User: The target is the subtilisin inhibitor CLSI-I-like from Malvales: MAENQHSQPSEKQPGESTDSTPVLPRTYGSLLGSNTPPKMEWPELVGLTPAEAETKIKEDMPRVHIQVVQANSFVTMDFNQGRVRLFLDPSGKVQRLPRIG

The starting nanobody, numbered sequentially, is: EVQLVESGGRLVRTGGSLRLSCAASGDTFSIDSVGWFRQAPGKEREVVAEIYPRYGVTWHADFVKGRFTISRDNAKNTVYLQMNSLKPEDTAVYYCAAQLYDNYSGEWDHWGQGTQVTVSS

Co-folded model of the target and the binder:
Amino acid sequence: MAENQHSQPSEKQPGESTDSTPVLPRTYGSLLGSNTPPKMEWPELVGLTPAEAETKIKEDMPRVHIQVVQANSFVTMDFNQGRVRLFLDPSGKVQRLPRIG
Amino acid sequence: EVQLVESGGRLVRTGGSLRLSCAASGDTFSIDSVGWFRQAPGKEREVVAEIYPRYGVTWHADFVKGRFTISRDNAKNTVYLQMNSLKPEDTAVYYCAAQLYDNYSGEWDHWGQGTQVTVSS
Repeated sequence: MAENQHSQPSEKQPGESTDSTPVLPRTYGSLLGSNTPPKMEWPELVGLTPAEAETKIKEDMPRVHIQVVQANSFVTMDFNQGRVRLFLDPSGKVQRLPRIG
Repeated sequence: EVQLVESGGRLVRTGGSLRLSCAASGDTFSIDSVGWFRQAPGKEREVVAEIYPRYGVTWHADFVKGRFTISRDNAKNTVYLQMNSLKPEDTAVYYCAAQLYDNYSGEWDHWGQGTQVTVSS
């Protein structure tokens, strides 16, 4: 077996869907040929209403699924490349920085 | 492992000011956000403010807006809560907590031990 023996642990299979454009979490790397990295986070939406946040996210990613999470609500611990969760504060404004996952 | 230690809680008079510190140690590069919470006797714990230290983005609960300010010093791996115009109802144990980058659920992964703030009339 002729694998590299150094240092590089075998990486878990990504498990991400490959039936759409790959989206890397938290990556800022430039894609060759585009010069525009994929947007995966929306820091500018903290403090906005969920309607405002959803509108802006859909402008960037029209096919993404938006899951609005009320304060104190249960969510699953999974990662989903086609989803953005909007975690709301008790007054109904976006509290957590929205991001793919 | 991430550890969080709060400090700075003490007795202050109504109208006074106080700054709390939350020092992080261990695997601090895994920290995505830090929040301040408080719990008064007989009440549920409530979120006060949150900061994403990498971005400097902050959020404050409405009941403290204009009086409390969350901030950070990334060189010291420390997050602060500046508390001004303190009122007796601000009396509580204050906790800091961290969310890690690999937590997609919104749960808080690590908590400090808490520091008592008491505001006297």

None of these binders has been made or tested, so all structures and binding effects are predictions.

The binder's Tyr104, in CDR3, rests against target Phe79, and its backbone hydrogen-bonds to target Arg85. Does the Tyr104His mutant retain less affinity than the start?

Advisor: No, its predicted affinity is about the same. Histidine still meets Phe79, though the backbone bond is lost, so a smaller ring seems sufficient. The start remains the running best.

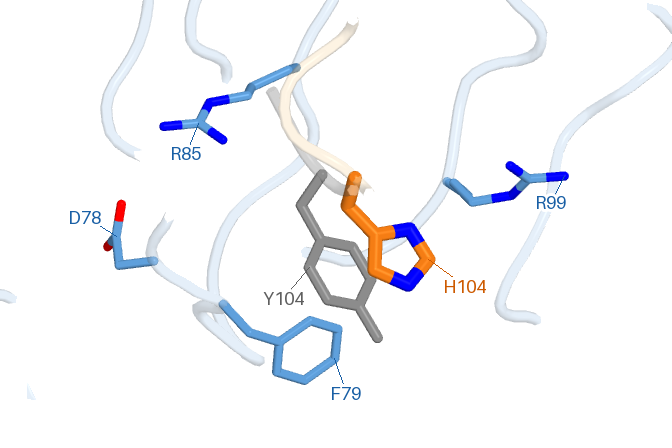
Tyr104His, old side chain in gray and new in orange, with target Asp78, Phe79, Arg85 and Arg99 in blue. In every panel, a dashed line is a polar contact in that particular model; the text counts only contacts that most of the models share.

User: Next door, the binder's Ser105 touches target Met77. Is Ser105Ala better, worse or the same?

Advisor: About the same in the predictions, so it is not kept. Alanine also touches Met77, suggesting that the hydroxyl adds little.

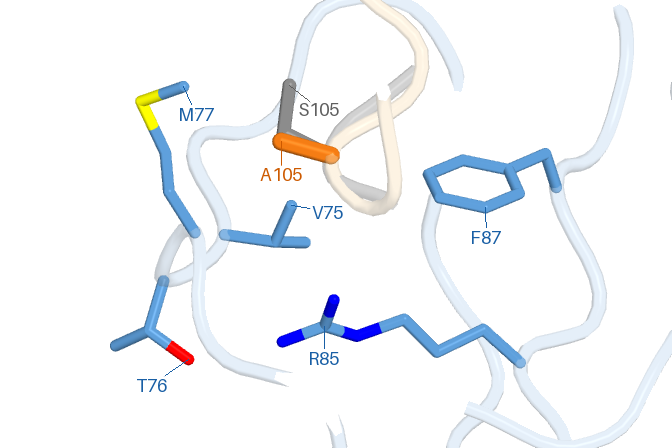
Ser105Ala, with target residues including Met77, Arg85 and Phe87.

User: In CDR3, Gln99 hydrogen-bonds to target Arg96, while Glu107 has no lasting contact. Imagine Gln99Glu together with Glu107Gly. How does affinity compare?

Advisor: Predicted affinity is higher, and this becomes the running best. Glu99 forms a salt bridge with Arg96. The binder resettles, bringing its Val57 against target Pro43 and losing its hydrogen bonds from Glu50 to Gln95 and Tyr104 to Arg85. Charge pairing is a plausible cause, but neither swap is assessed alone.

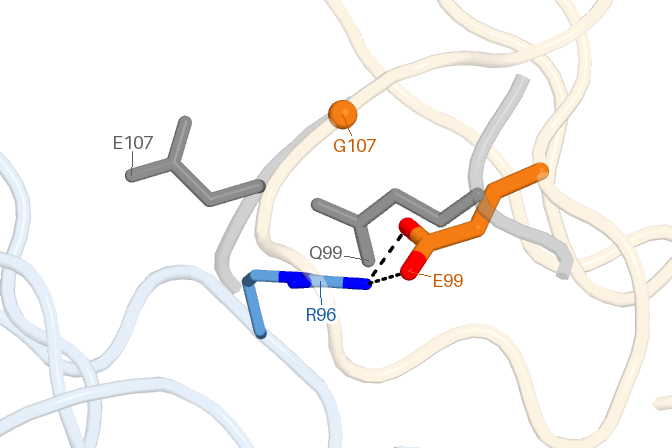
Gln99Glu and Glu107Gly, with target Arg96.

User: Trp108, also in CDR3, makes no consistent contact with the target. With Trp108Tyr, would the binder hold on more firmly?

Advisor: Yes, it is predicted to, and the swap is carried forward. Tyr108 hydrogen-bonds to target Arg96, probably through the hydroxyl that tryptophan lacks. As the binder adjusts, its Glu50 regains target Gln95 and its Tyr55 leans on target Glu41.

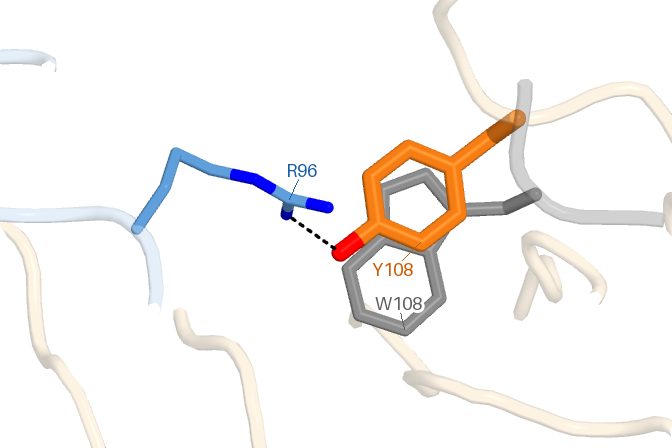
Trp108Tyr, with target Arg96.

User: Tyr52, in CDR2, lies against target Leu97 and hydrogen-bonds to that residue's backbone and to Arg96, the salt-bridge partner of binder Glu99. Tag the Tyr52Leu plus Glu99Asp mutant: better, worse or tie.

Advisor: Worse, by a wide predicted margin, with no reliable binding arrangement. Leucine lacks the hydroxyl and aspartate has a shorter reach, so either could be responsible.

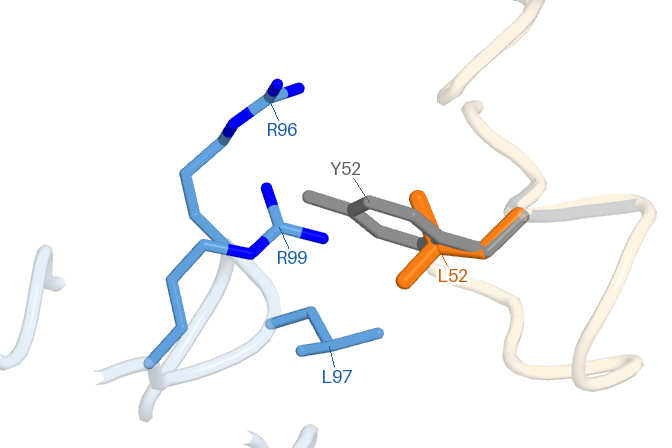
Tyr52Leu overlaid on the earlier pose, with target Arg96, Leu97 and Arg99.

User: Tyr101, in CDR3, only grazes target Glu41 and Arg99. Does Tyr101Ser retain less affinity than the running best?

Advisor: Yes, far less is predicted, and the binder cannot be placed with confidence. Such light contacts don't explain this; perhaps the ring supports the loop's shape.

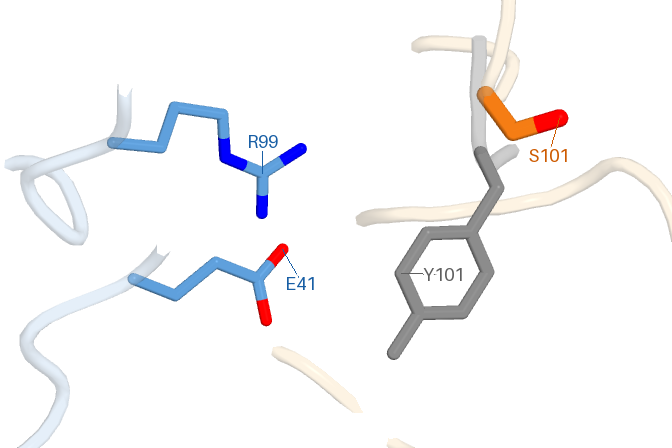
Tyr101Ser, with target Glu41 and Arg99.

User: Tyr55, in CDR2, hydrogen-bonds to target Glu41 and nestles against it, Pro43 and Leu97. Is Tyr55Arg better, worse or the same?

Advisor: Much worse, as computed, with no dependable structure. Arginine could in principle pair with Glu41, but it probably replaces a flat ring poorly against proline and leucine.

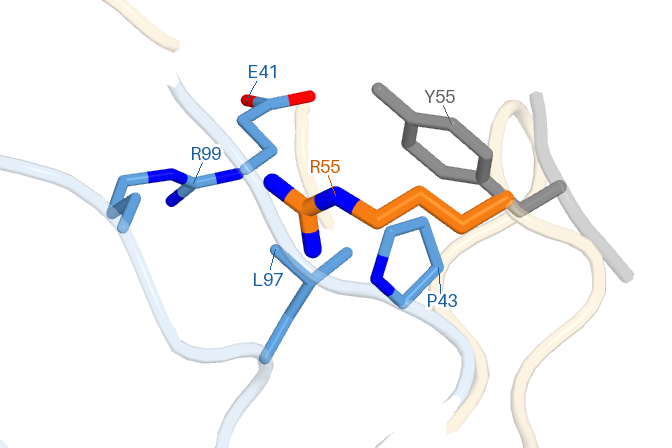
Tyr55Arg overlaid on the earlier pose, with target Glu41, Pro43, Leu97 and Arg99.

User: Both of those CDR2 tyrosines touch target Leu97. Imagine a mutant differing from the running best only by Tyr52Asp and Tyr55Trp. How does its affinity compare?

Advisor: It is expected to be far lower, and no convincing complex emerges. Aspartate may put charge against Leu97, and tryptophan may be too bulky, but their effects cannot be separated.

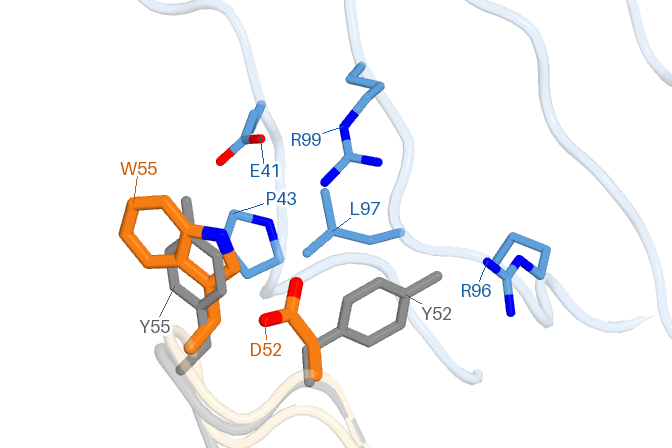
Tyr52Asp and Tyr55Trp overlaid on the earlier pose, with target Glu41, Pro43, Arg96, Leu97 and Arg99.

User: Ser33, in CDR1, hydrogen-bonds to target Arg96. Would Ser33Gln give a firmer hold?

Advisor: No, the modelled hold is weaker. Glutamine still bonds to Arg96, but the binder moves: its Glu50 loses a salt bridge and its Tyr52 a hydrogen bond to that arginine, and its Tyr55 stops leaning on target Glu41. The longer side chain may crowd its neighbours.

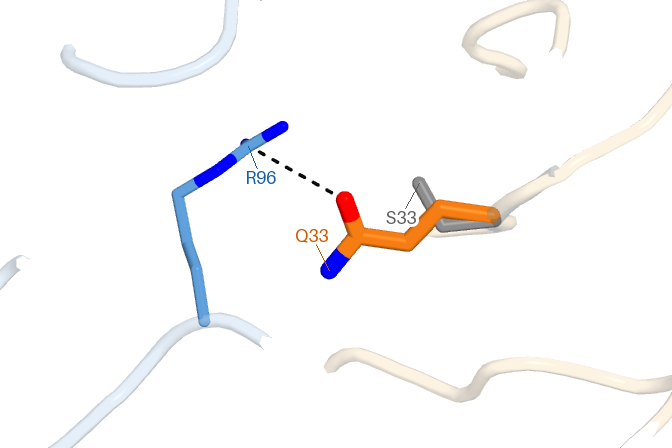
Ser33Gln and target Arg96, with the old binder overlaid on the new pose.

User: Ser33Glu puts a negative charge in place of that same serine beside target Arg96. Which tag fits: better, worse or tie?

Advisor: Worse, by prediction. Glu33 forms a salt bridge with Arg96, but the binder repositions and its Tyr52 and Tyr108 both lose their bonds to it. Again, a longer side chain seems to disrupt more than it adds.

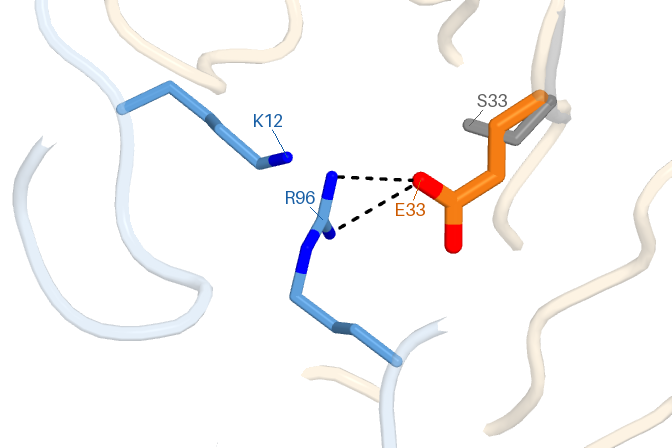
Ser33Glu and target Lys12 and Arg96, with the old binder overlaid on the new pose.

User: Asp32, in CDR1, forms a salt bridge with target Arg99, while binder Tyr104 now just brushes target Met77. Does Asp32Tyr with Tyr104Leu retain less affinity?

Advisor: Yes, much less in the predictions, which give no trustworthy placement. Losing the charge pair is a likely cause, though the leucine may contribute.

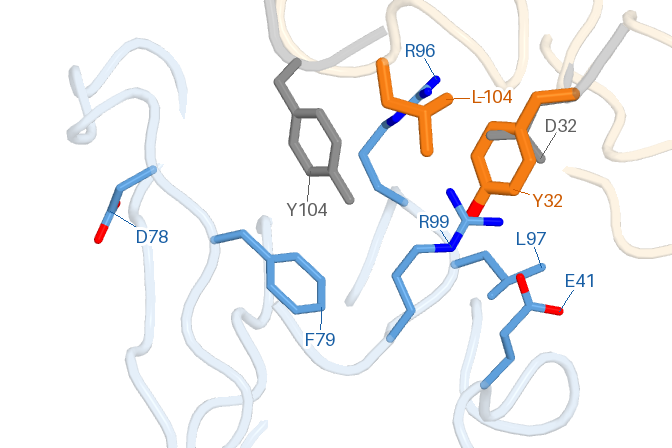
Asp32Tyr and Tyr104Leu overlaid on the earlier pose, with target residues including Glu41, Phe79 and Arg99.

User: Tyr52His changes the binder ring that bonds to target Arg96 and the Leu97 backbone. Is it better, worse or the same?

Advisor: Far worse, as modelled. Histidine still touches Leu97 but makes neither hydrogen bond. Binder Tyr108 also loses Arg96, and binder Asp32 comes near the similarly charged target Glu41. A new backbone bond from binder Gly106 to Arg96 does not compensate. Tyrosine's reach and hydroxyl appear to matter.

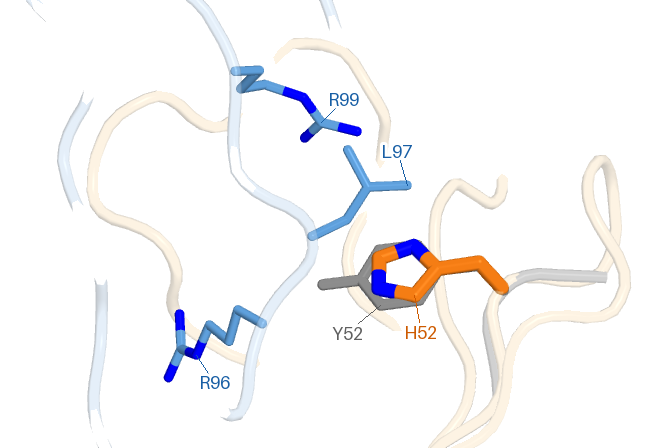
Tyr52His, with target Arg96, Leu97 and Arg99.

User: Trp59, in CDR2, lies across target Asp89 and Gln95 and hydrogen-bonds to the aspartate. Imagine Trp59His alone. How does affinity compare?

Advisor: Computed affinity is lower. Histidine keeps those contacts, but the binder shifts, bringing its Asp62 close to target Asp89. Charge repulsion and a smaller ring surface could both contribute.

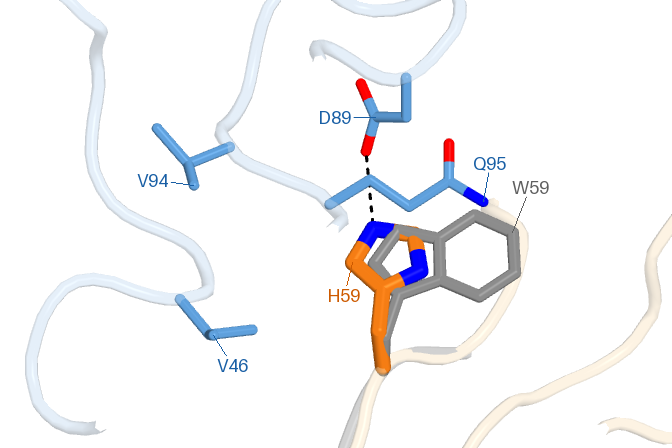
Trp59His, with target Val46, Asp89, Val94 and Gln95.

User: Asp27, in CDR1, has no stable target contact, whereas binder Tyr52 engages target Arg96 and Leu97. With Asp27Leu and Tyr52Val, would the binder hold more firmly?

Advisor: No, it is predicted to hold far less firmly, with no clear docking position. The short valine is the likelier cause, given Tyr52His, but this pair doesn't isolate it.

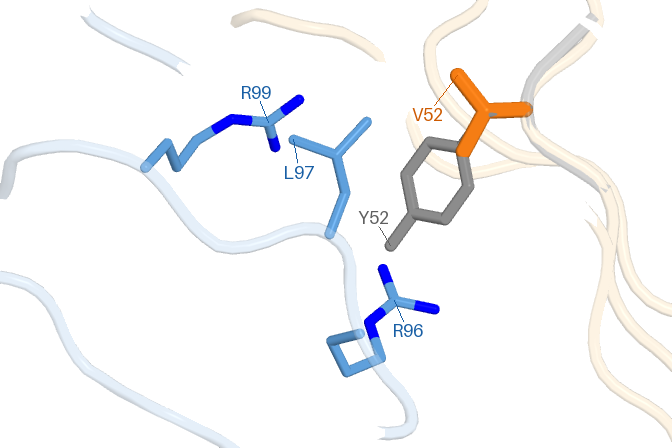
Tyr52Val overlaid on the earlier pose, with target Arg96, Leu97 and Arg99.

User: Trp59Gln replaces the binder tryptophan that covers target Asp89 and Gln95. Tag it better, worse or tie.

Advisor: Worse, with a large predicted drop and no credible complex. Glutamine can donate a hydrogen bond yet fares worse than histidine, suggesting that a broad ring matters here.

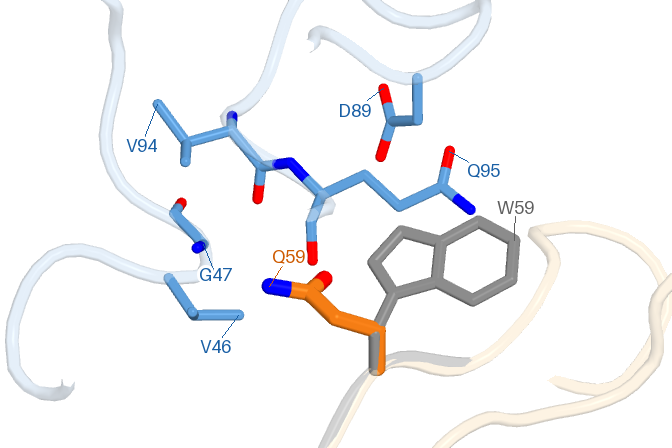
Trp59Gln overlaid on the earlier pose, with target residues including Val46, Asp89 and Gln95.

User: Ser33Val changes the binder serine that hydrogen-bonds to target Arg96. Does this mutant retain less affinity?

Advisor: No, it is predicted to have more, and becomes the running best. Valine only skims Arg96. The binder resettles, losing the Glu50 salt bridge and Tyr108 bond to Arg96, and Tyr55's packing against target Glu41. These contacts don't explain the gain. A compact side chain may simply fit where glutamine and glutamate are too long.

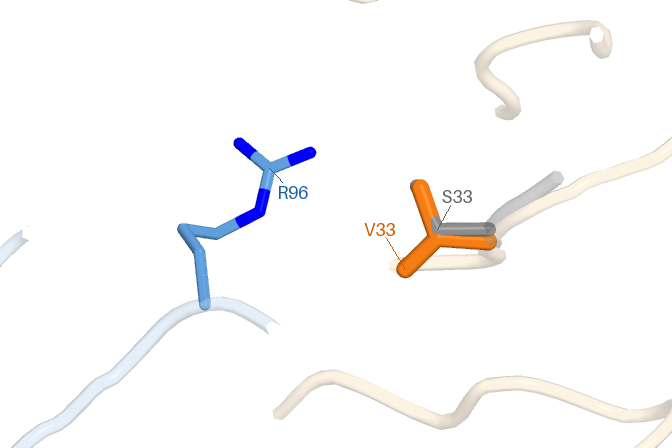
Ser33Val, with target Arg96.

User: Binder Asp32 still pairs with target Arg99, and binder Tyr52 with target Arg96 and Leu97. Is Asp32Asn plus Tyr52Ser better, worse or the same?

Advisor: Far worse in the predictions, leaving the binding geometry uncertain. One swap removes a charge and the other a ring, and serine's hydroxyl probably cannot reach tyrosine's partners. Either loss could matter.

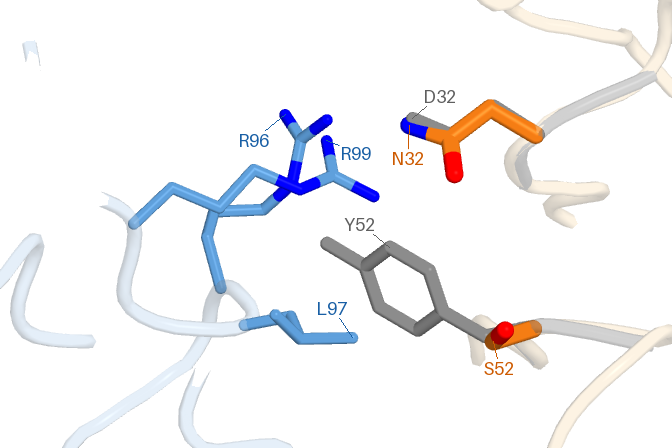
Asp32Asn and Tyr52Ser overlaid on the earlier pose, with target Arg96, Leu97 and Arg99.

User: Glu50, in CDR2, hydrogen-bonds to target Gln95. Imagine the running best with Glu50Leu. How does affinity compare?

Advisor: Predicted affinity is roughly unchanged, so glutamate stays. Leucine rests against Gln95. With the binder repositioned, its Tyr108 regains a bond to target Arg96, while its Tyr52 trades that bond for packing. These exchanges may cancel out.

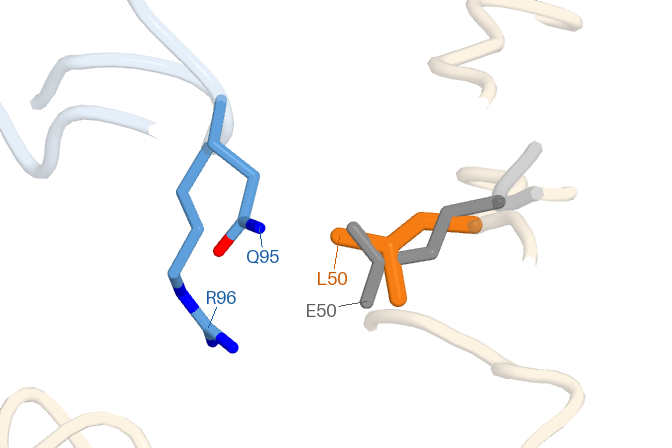
Glu50Leu, with target Gln95 and Arg96.

User: Val57, in CDR2, sits against target Pro43 and Val46. Would Val57Met hold on more firmly?

Advisor: No, far less firmly according to the predictions, which find no reliable fit. Methionine is also hydrophobic, but is probably too long for this spot.

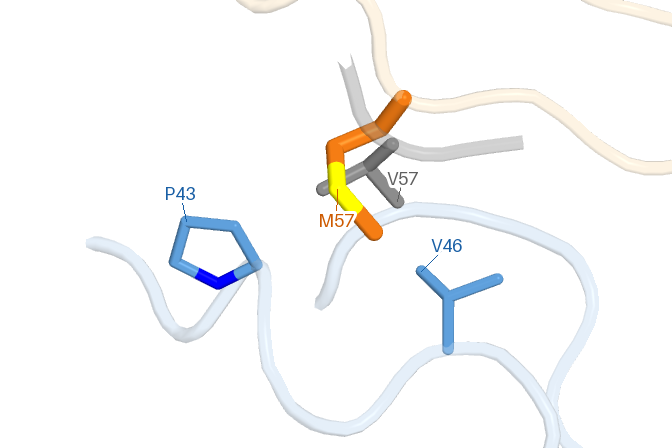
Val57Met, with target Pro43 and Val46.

User: Which design is best overall?

Advisor: The one carrying Ser33Val, Gln99Glu, Glu107Gly and Trp108Tyr. It is predicted to bind far better than the start, with moderate confidence in its interface. Its sequence is: EVQLVESGGRLVRTGGSLRLSCAASGDTFSIDVVGWFRQAPGKEREVVAEIYPRYGVTWHADFVKGRFTISRDNAKNTVYLQMNSLKPEDTAVYYCAAELYDNYSGGYDHWGQGTQVTVSS

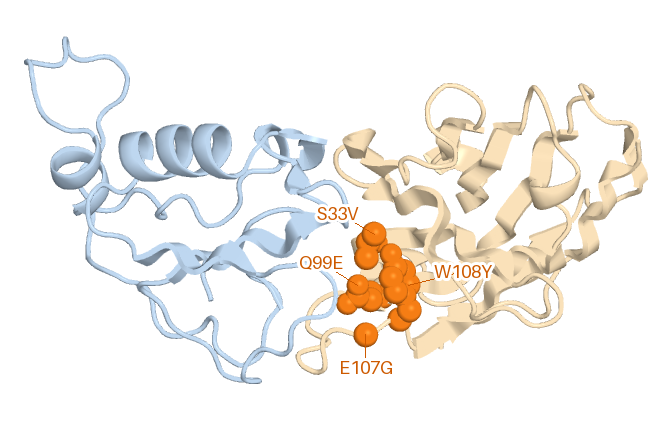
The final complex, with the target pale blue, the binder pale orange and side chains that differ from the start as orange spheres.

User: What does this target want from a binder?

Advisor: The predictions favor an aromatic CDR2: Tyr52 bonding to target Arg96 and the Leu97 backbone, Tyr55 meeting Glu41, Pro43 and Leu97, and Trp59 covering Asp89 and Gln95. Beside them, a short hydrophobic Val57 suits target Pro43 and Val46.

They also favor acids facing the target's arginines, Asp32 for Arg99 and Glu99 for Arg96, though both are changed only in paired swaps. Elsewhere on the binder, they prefer compact valine at 33 and tyrosine at 101 and 108, while tolerating leucine at 50, histidine at 104 and alanine at 105.

The swaps to avoid are those that replace the rings at 52, 55, 59 or 101, or put long side chains at 33 or 57. Even a new salt bridge to Arg96 can lower predicted affinity when that arginine loses other partners.